# Side-chain swaps in a minibinder against a Kiloniella dienelactone hydrolase family protein

The target was a dienelactone hydrolase family protein from Kiloniella, possibly a single domain of it.

Target sequence: MERLFLKVGAGKFMQIIILPEIYGRTSFITKLEAIFLQQDISVKTLDPYEGKQPVFRDEQHAYDHFMSDCGHDGYLTLLQRTLEQTEGPLFFLGFSVGASTAWRALGDLDIANRVQCFVGFYPNQIRHHLALNPECPTMLIFPKEERHFSVGDAMAVLRQKDFLTCYQSVALHGFLNPSSSNFVADLSDDFLHVFQSTCCDDWNSDNRSSDDWESKLETYLSKHFQ

Starting binder: EKLTPEEKQKFFVFKFVKFLKKDIFENPKLLARVLKKLFPELFDPETASNDSPLFRKLRKLFPDVFGPDIDIDFLLEALK

Predicted complex (target, then binder):
């Protein structure tokens, strides 16, 4: 592990911070890490379970375990400690509780000044922090509906902010992660494919005009936002 | 010229910024703020130049963002 940290630290000019959902560092998360590592991009993934690797019967069991071992405030503390040992500009990629934690962290000017970009999926706790104004380009992808708040009302507030882009999926909370009962394989596979294509190093290739990543992205977004 | 390892990482982020905020080039102030945060060397009073290797690479790789009217002087004015 020290070898991996040194290699990631040697990349030093940008750090991708992945904040997983309540399931922790699952195969979905390790696939994302692999995409970054294949491109020699520095990545750090938060682990709310500190390497314990709990096994969950269902979502309720995972939620109860997250609240017992970490909690929402504990997750923010974990993020803050991770960033104290992290140099350079930051990119936040967060899911569910992780997306909400990343959003909350953007309310801290010392953190916000370091964050270049944030992508968050299905942030639930964001409903308590809608007054924040991120200082970096921020994309939030919401599910069709949430149990605890109106997605439409939240998006209406968020879309008025200078740096915010909001999308709403036809899918339900957790749709990217196979651990979720709401997992949608096509949507998740398409996300990973588009994400991989965006990360591809073809800066000196004529393929840029024939492999229009913007067209692939538009196709992905229009497929899922009817 | 080829991108350095640092440039590759920063251009990756800029590529995502463009993706996240599709109309970023329509608002010069937002574009300039993103560029200053990600590429502060573009705006260094001692070295800022339309001919810098970094700016030439950015114009080449993102021609839809950096049209003929978008140069260093335009971006500096947008930051004011």

Every structure and outcome here was computed, and none was measured in an assay.

## 1. Lys15Arg

Swapping Lys15 for arginine in the binder's first helix left predicted affinity about the same. Both long, positive side chains lay against target Trp203 and Trp213, close to the like charge of Arg208. The starting design remained the baseline.

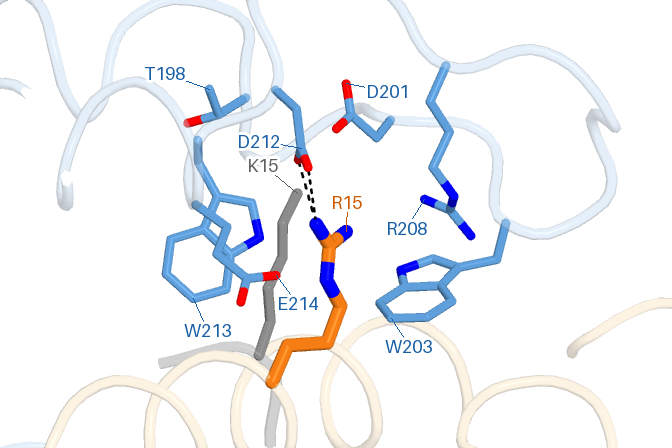
Lys15Arg beside target Trp203, Arg208 and Trp213, with the old side chain gray, the new one orange and target residues blue. Only one of the repeated predictions is pictured each time, with dashes for its possible hydrogen bonds; the text counts only contacts that most of the models share.

## 2. Leu20Pro

Leu20Pro, at the end of the first helix, gave a poorer predicted binder and was dropped. Leucine had touched target Cys117, Val119, Pro137 and Met139, and its backbone had hydrogen-bonded to Thr165. The candidate could not be placed reliably, but proline, which lacks an amide hydrogen, may have distorted this stretch.

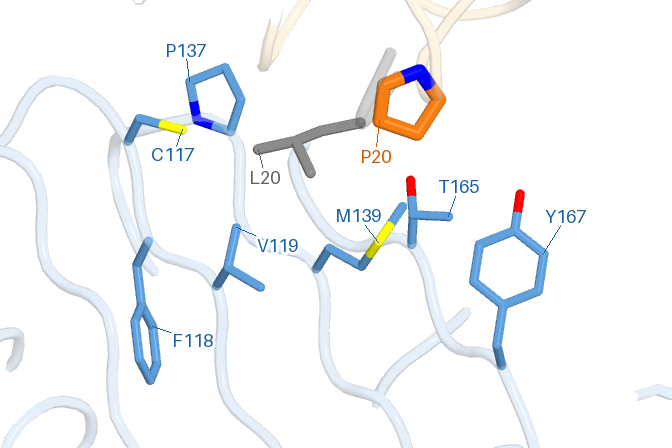
Leu20Pro laid onto the baseline's pose, near target Cys117, Val119, Met139 and Thr165.

## 3. Val13Tyr

The calculation disfavored Val13Tyr in the first helix, so valine stayed. Both residues touched target Met14, but contacts elsewhere disappeared, including the salt bridge from binder Arg33 to target Glu135. The larger ring may have nudged the binder out of its seat.

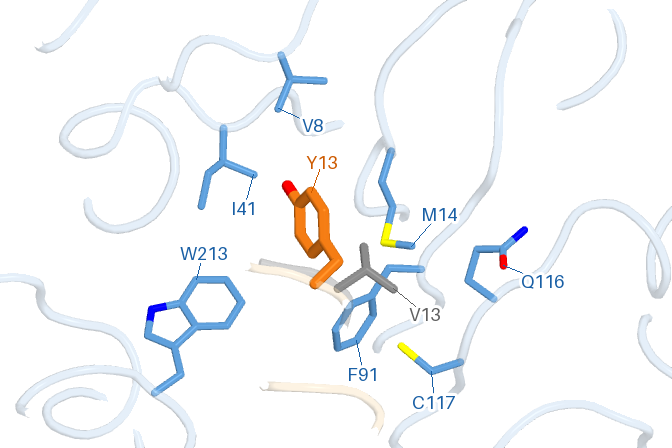
Val13Tyr among target Met14, Ile41 and Phe91.

## 4. Leu61Phe

With Leu61Phe in the fourth helix, the modelled interface improved, and this candidate became the baseline. Both side chains met target Trp203, but an aromatic ring plausibly suited the broad indole better. Binder Lys8 also reached that tryptophan, while binder Lys2 and Leu3 engaged target Asn204.

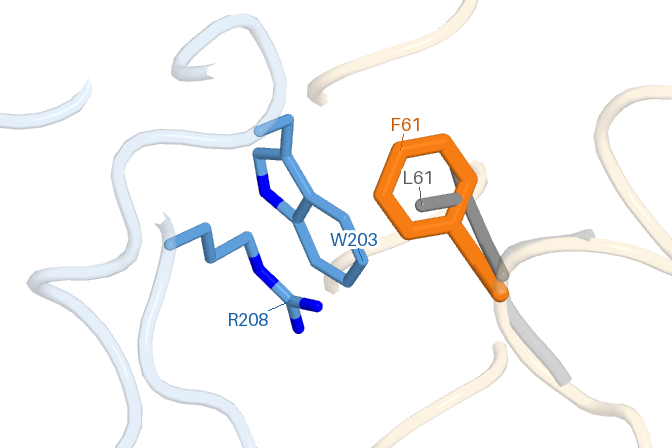
Leu61Phe beside target Trp203 and Arg208.

## 5. Lys21Leu and Lys37Leu

Together, Lys21Leu and Lys37Leu made predicted affinity far lower, and neither was kept. Binder Lys21, in the loop after the first helix, had touched target Phe163 and hydrogen-bonded to the backbone of Leu164; leucine met target Pro137 instead.

In the third helix, binder Lys37 had hydrogen-bonded to the target backbone at Ala112, Val115 and Glu135, whereas leucine merely rested against Gln116. A hydrocarbon side chain cannot donate such bonds, a likely cost, although neither swap was tested alone.

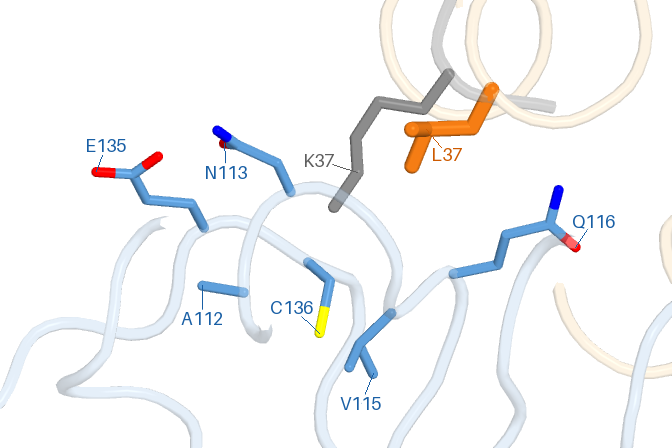
Lys37Leu near target Ala112, Val115, Gln116 and Glu135.

## 6. Lys15Arg and Leu20His

The candidate combining Lys15Arg and Leu20His was far less likely to bind, by the model, and was set aside. In the current baseline, binder Lys15 formed a salt bridge with target Asp201 and a hydrogen bond to the backbone of Thr198; arginine made neither. Histidine retained only target Met139 from leucine's contacts.

A polar ring probably suited that greasy patch poorly. Still, arginine had been harmless only on the earlier baseline, so it may have contributed.

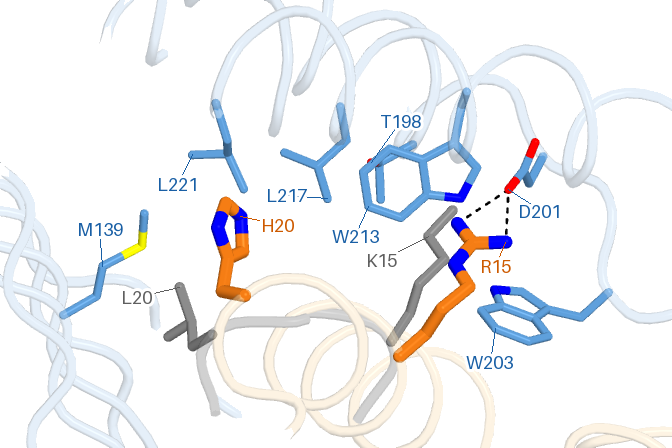
Leu20His and Lys15Arg with target Met139, Asp201, Trp203 and Trp213.

## 7. Gln9Asn and Lys15Ile

Pairing Gln9Asn with Lys15Ile in the first helix produced a much poorer predicted binder, and the baseline stood. Binder Gln9 had hydrogen-bonded to the target backbone at Met14 and Asp40, which the shorter asparagine might not reach. Isoleucine had no charge to offer target Asp201. With no trustworthy placement of the candidate, both explanations remained conjecture.

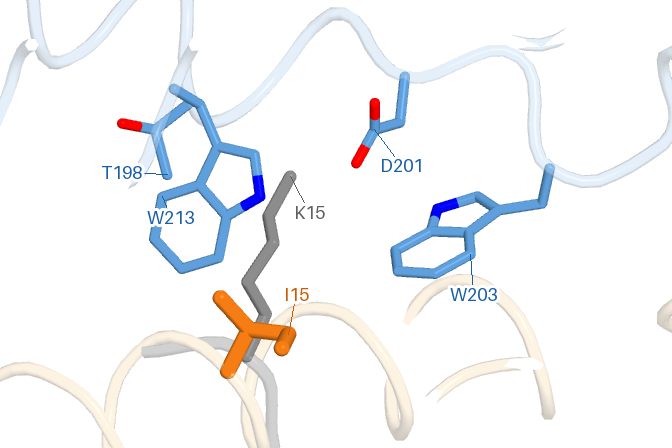
Lys15Ile laid onto the baseline's pose, near target Thr198, Asp201, Trp203 and Trp213.

## 8. Leu3Met

The modelled interface deteriorated with Leu3Met in the binder's opening loop, so leucine was retained. Methionine still touched target Trp203, but target Asn204 lost both its hydrogen bond with this residue's backbone and its contact with binder Lys2. The longer side chain may have repositioned the loop.

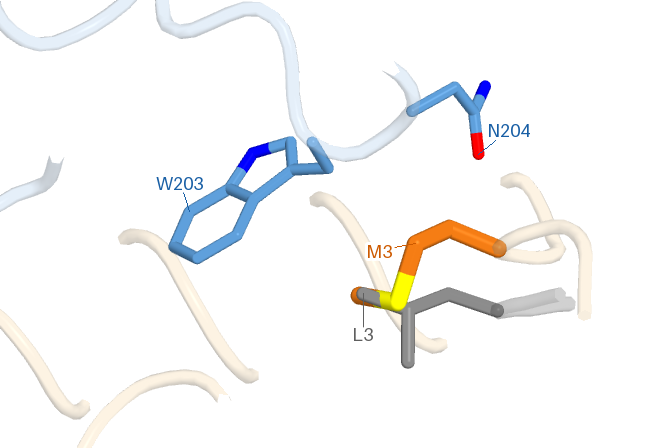
Leu3Met beside target Trp203 and Asn204.

## 9. Val34Phe

Val34Phe in the third helix made little difference to predicted affinity and was not carried forward. Either residue touched target Pro137. Binder Lys21 gained contacts with target Leu164 and Thr165, while binder Leu20 lost those with target Cys117, Val119 and Thr165, perhaps an even trade.

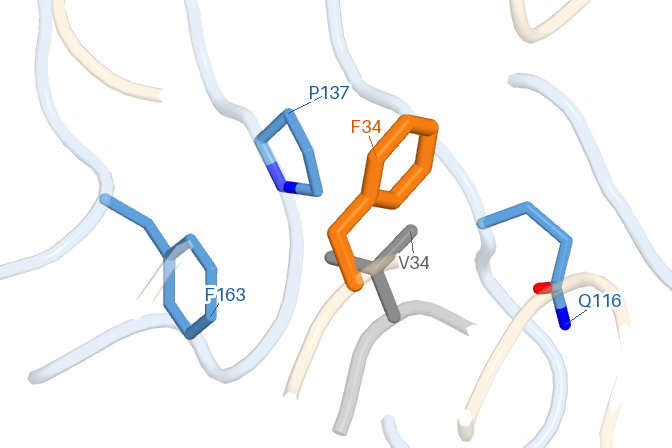
Val34Phe near target Gln116, Pro137 and Phe163.

## 10. Phe12Ile

Predicted affinity was higher with Phe12Ile in the first helix, which joined the baseline. Isoleucine gave up target Phe36 but kept Ile41 and Cys199. Meanwhile, binder Phe16 reached target Cys199, and binder Gln9 settled against target Met14. A smaller hydrophobic side chain may have let the helix sit closer.

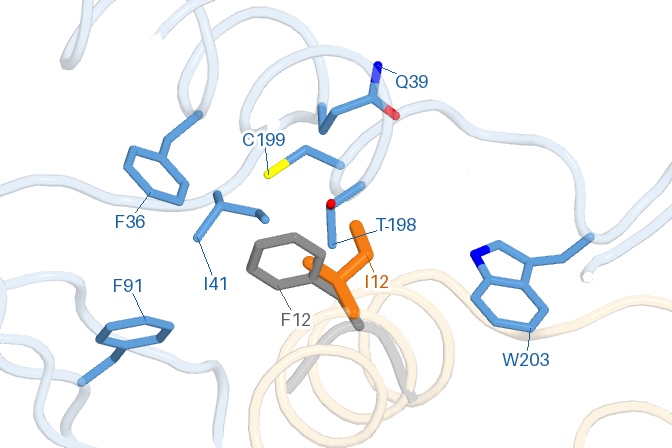
Phe12Ile among target Phe36, Ile41 and Cys199.

## 11. Lys21Ala

Lys21Ala was disfavored by the calculation, leaving the baseline unchanged. Lysine had hydrogen-bonded to the backbone of target Asp162 and lain along Phe163. Alanine touched only target Pro137, apparently too little compensation in this setting.

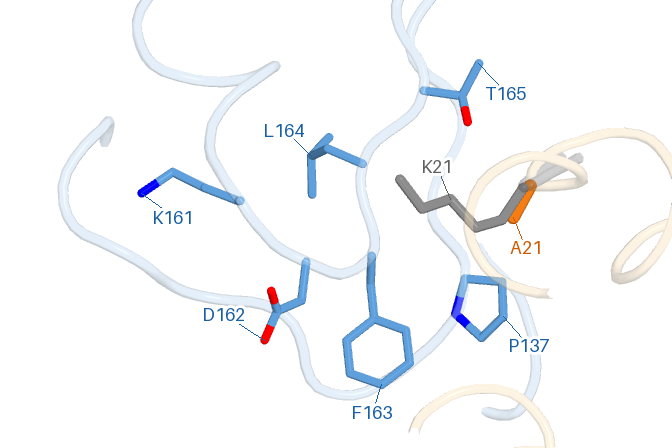
Lys21Ala near target Pro137, Asp162 and Phe163.

## 12. Phe19Gly and Lys21Ala

Phe19Gly together with Lys21Ala gave a better predicted binder, and both entered the baseline. Binder Phe19, late in the first helix, had leaned on target Trp213, Glu214 and Leu217, a surface glycine only grazed. Binder Ala21 now met target Met139, binder Phe16 reached target Val119, and the backbone of binder Leu20 hydrogen-bonded to target Tyr167. Some contacts around target Ile41 were lost.

Since Lys21Ala alone had been disfavored, glycine made the difference in this pairing, possibly by removing bulk and letting its neighbors settle. Whether it would help without alanine was not tested.

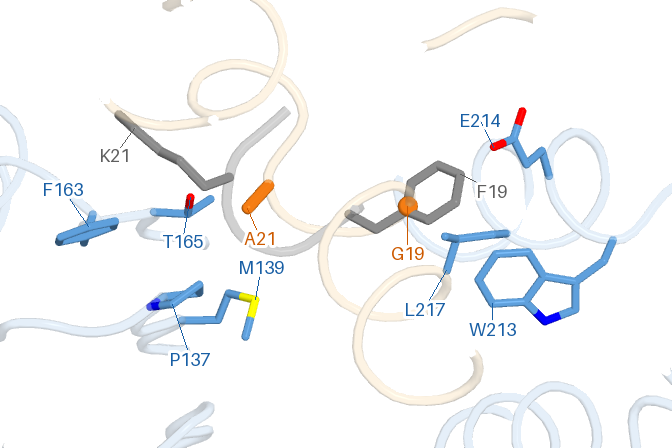
Phe19Gly and Lys21Ala with target Met139, Phe163, Trp213 and Leu217.

## 13. Ile12Ser and Arg33Ala

With Ile12Ser and Arg33Ala, the modelled interface deteriorated sharply, and both were discarded. Isoleucine had nestled against target Thr198, Cys199 and Trp203. The binder now shifted, with serine touching target Phe13 and Cys200 and hydrogen-bonding to Trp203. In the third helix, alanine kept target Phe163 but lost arginine's salt bridges to Glu135 and Asp162. Lost hydrophobic contact, lost charge pairing or both could have been responsible.

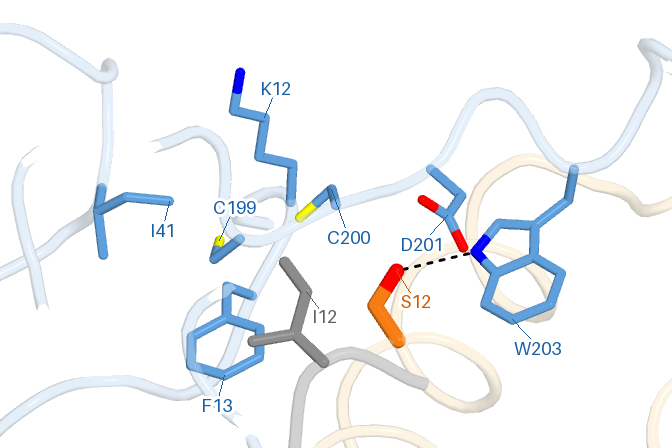
Ile12Ser near target Phe13, Cys199, Cys200 and Trp203.

## 14. Ala21Phe and Phe61Glu

The calculation strongly disfavored Ala21Phe with Phe61Glu, and the baseline held. The new phenylalanine spread beyond target Met139 to neighbors including Cys117 and Pro137. Glutamate still touched target Trp203 and formed a salt bridge with Arg208.

These local contacts did not explain the result. Elsewhere, binder Gln9, Ile12 and Phe16 lost interactions, so crowding at position 21 or a charge replacing the ring at 61 may have unsettled the fit.

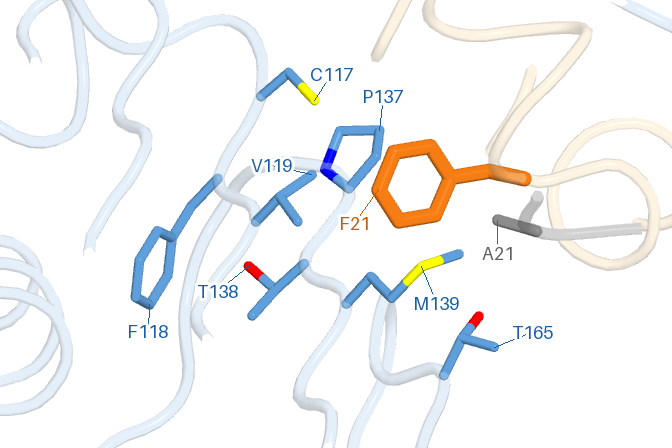
Ala21Phe among target Cys117, Pro137, Met139 and Thr165.

## 15. Asp64Asn

Asp64Asn, in a loop after the fourth helix, left predicted affinity essentially unchanged and was not adopted. It removed a negative charge near target Glu214 and added a hydrogen bond to target Asp211. Water may have muted both effects.

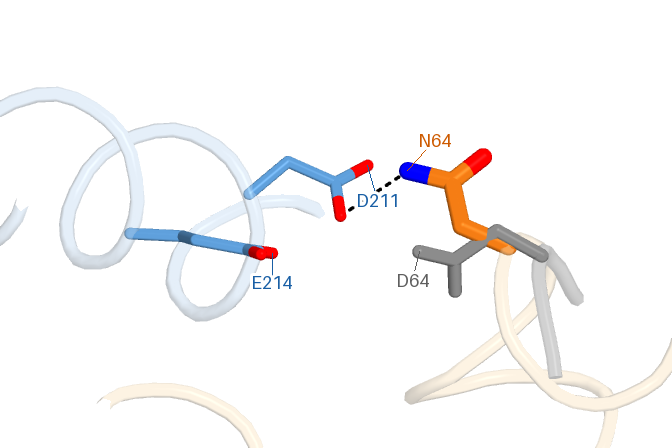
Asp64Asn beside target Asp211 and Glu214.

## The resulting design

The best design overall was candidate 12, carrying Phe12Ile, Phe19Gly, Lys21Ala and Leu61Phe. It was a far better predicted binder than the start, with a confidently modelled interface.

Final sequence: EKLTPEEKQKFIVFKFVKGLAKDIFENPKLLARVLKKLFPELFDPETASNDSPLFRKLRKFFPDVFGPDIDIDFLLEALK

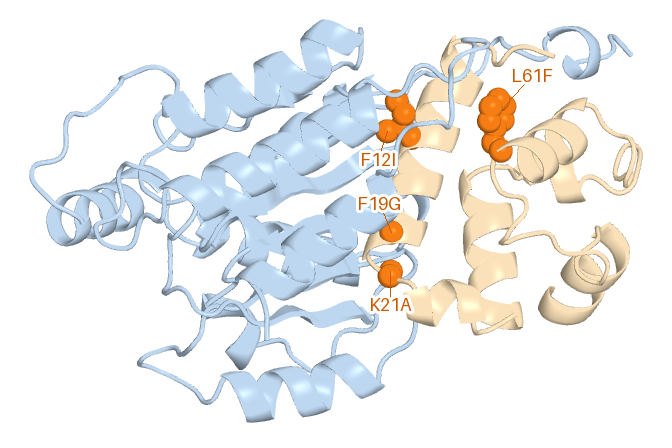
The whole final complex, with the target pale blue, the binder pale orange and side chains that differ from the start as orange spheres.

## What this target wants from a binder

The predictions favored a hydrophobic face on the binder's first helix: Ile12 against target Cys199, compact Val13 against target Met14, Phe16 against target Phe91 and Phe195, and Leu20 against target Met139. Around target Trp203, they preferred leucine at binder position 3 and phenylalanine at 61. Small residues at binder positions 19 and 21 were favored as a pair.

The favored design also kept polar anchors: Gln9 and Lys37 for the target backbone, Lys15 for target Asp201, and Arg33 for target Glu135 and Asp162. Their individual importance was less certain, because the candidates that lost their chemistry or reach carried paired swaps.

The predictions argued against proline at binder position 20, tyrosine at 13, and alanine at 21 while Phe19 remained. More tentatively, they disfavored polar or charged replacements at the hydrophobic positions 12, 20 and 61, and large hydrophobic side chains at 21.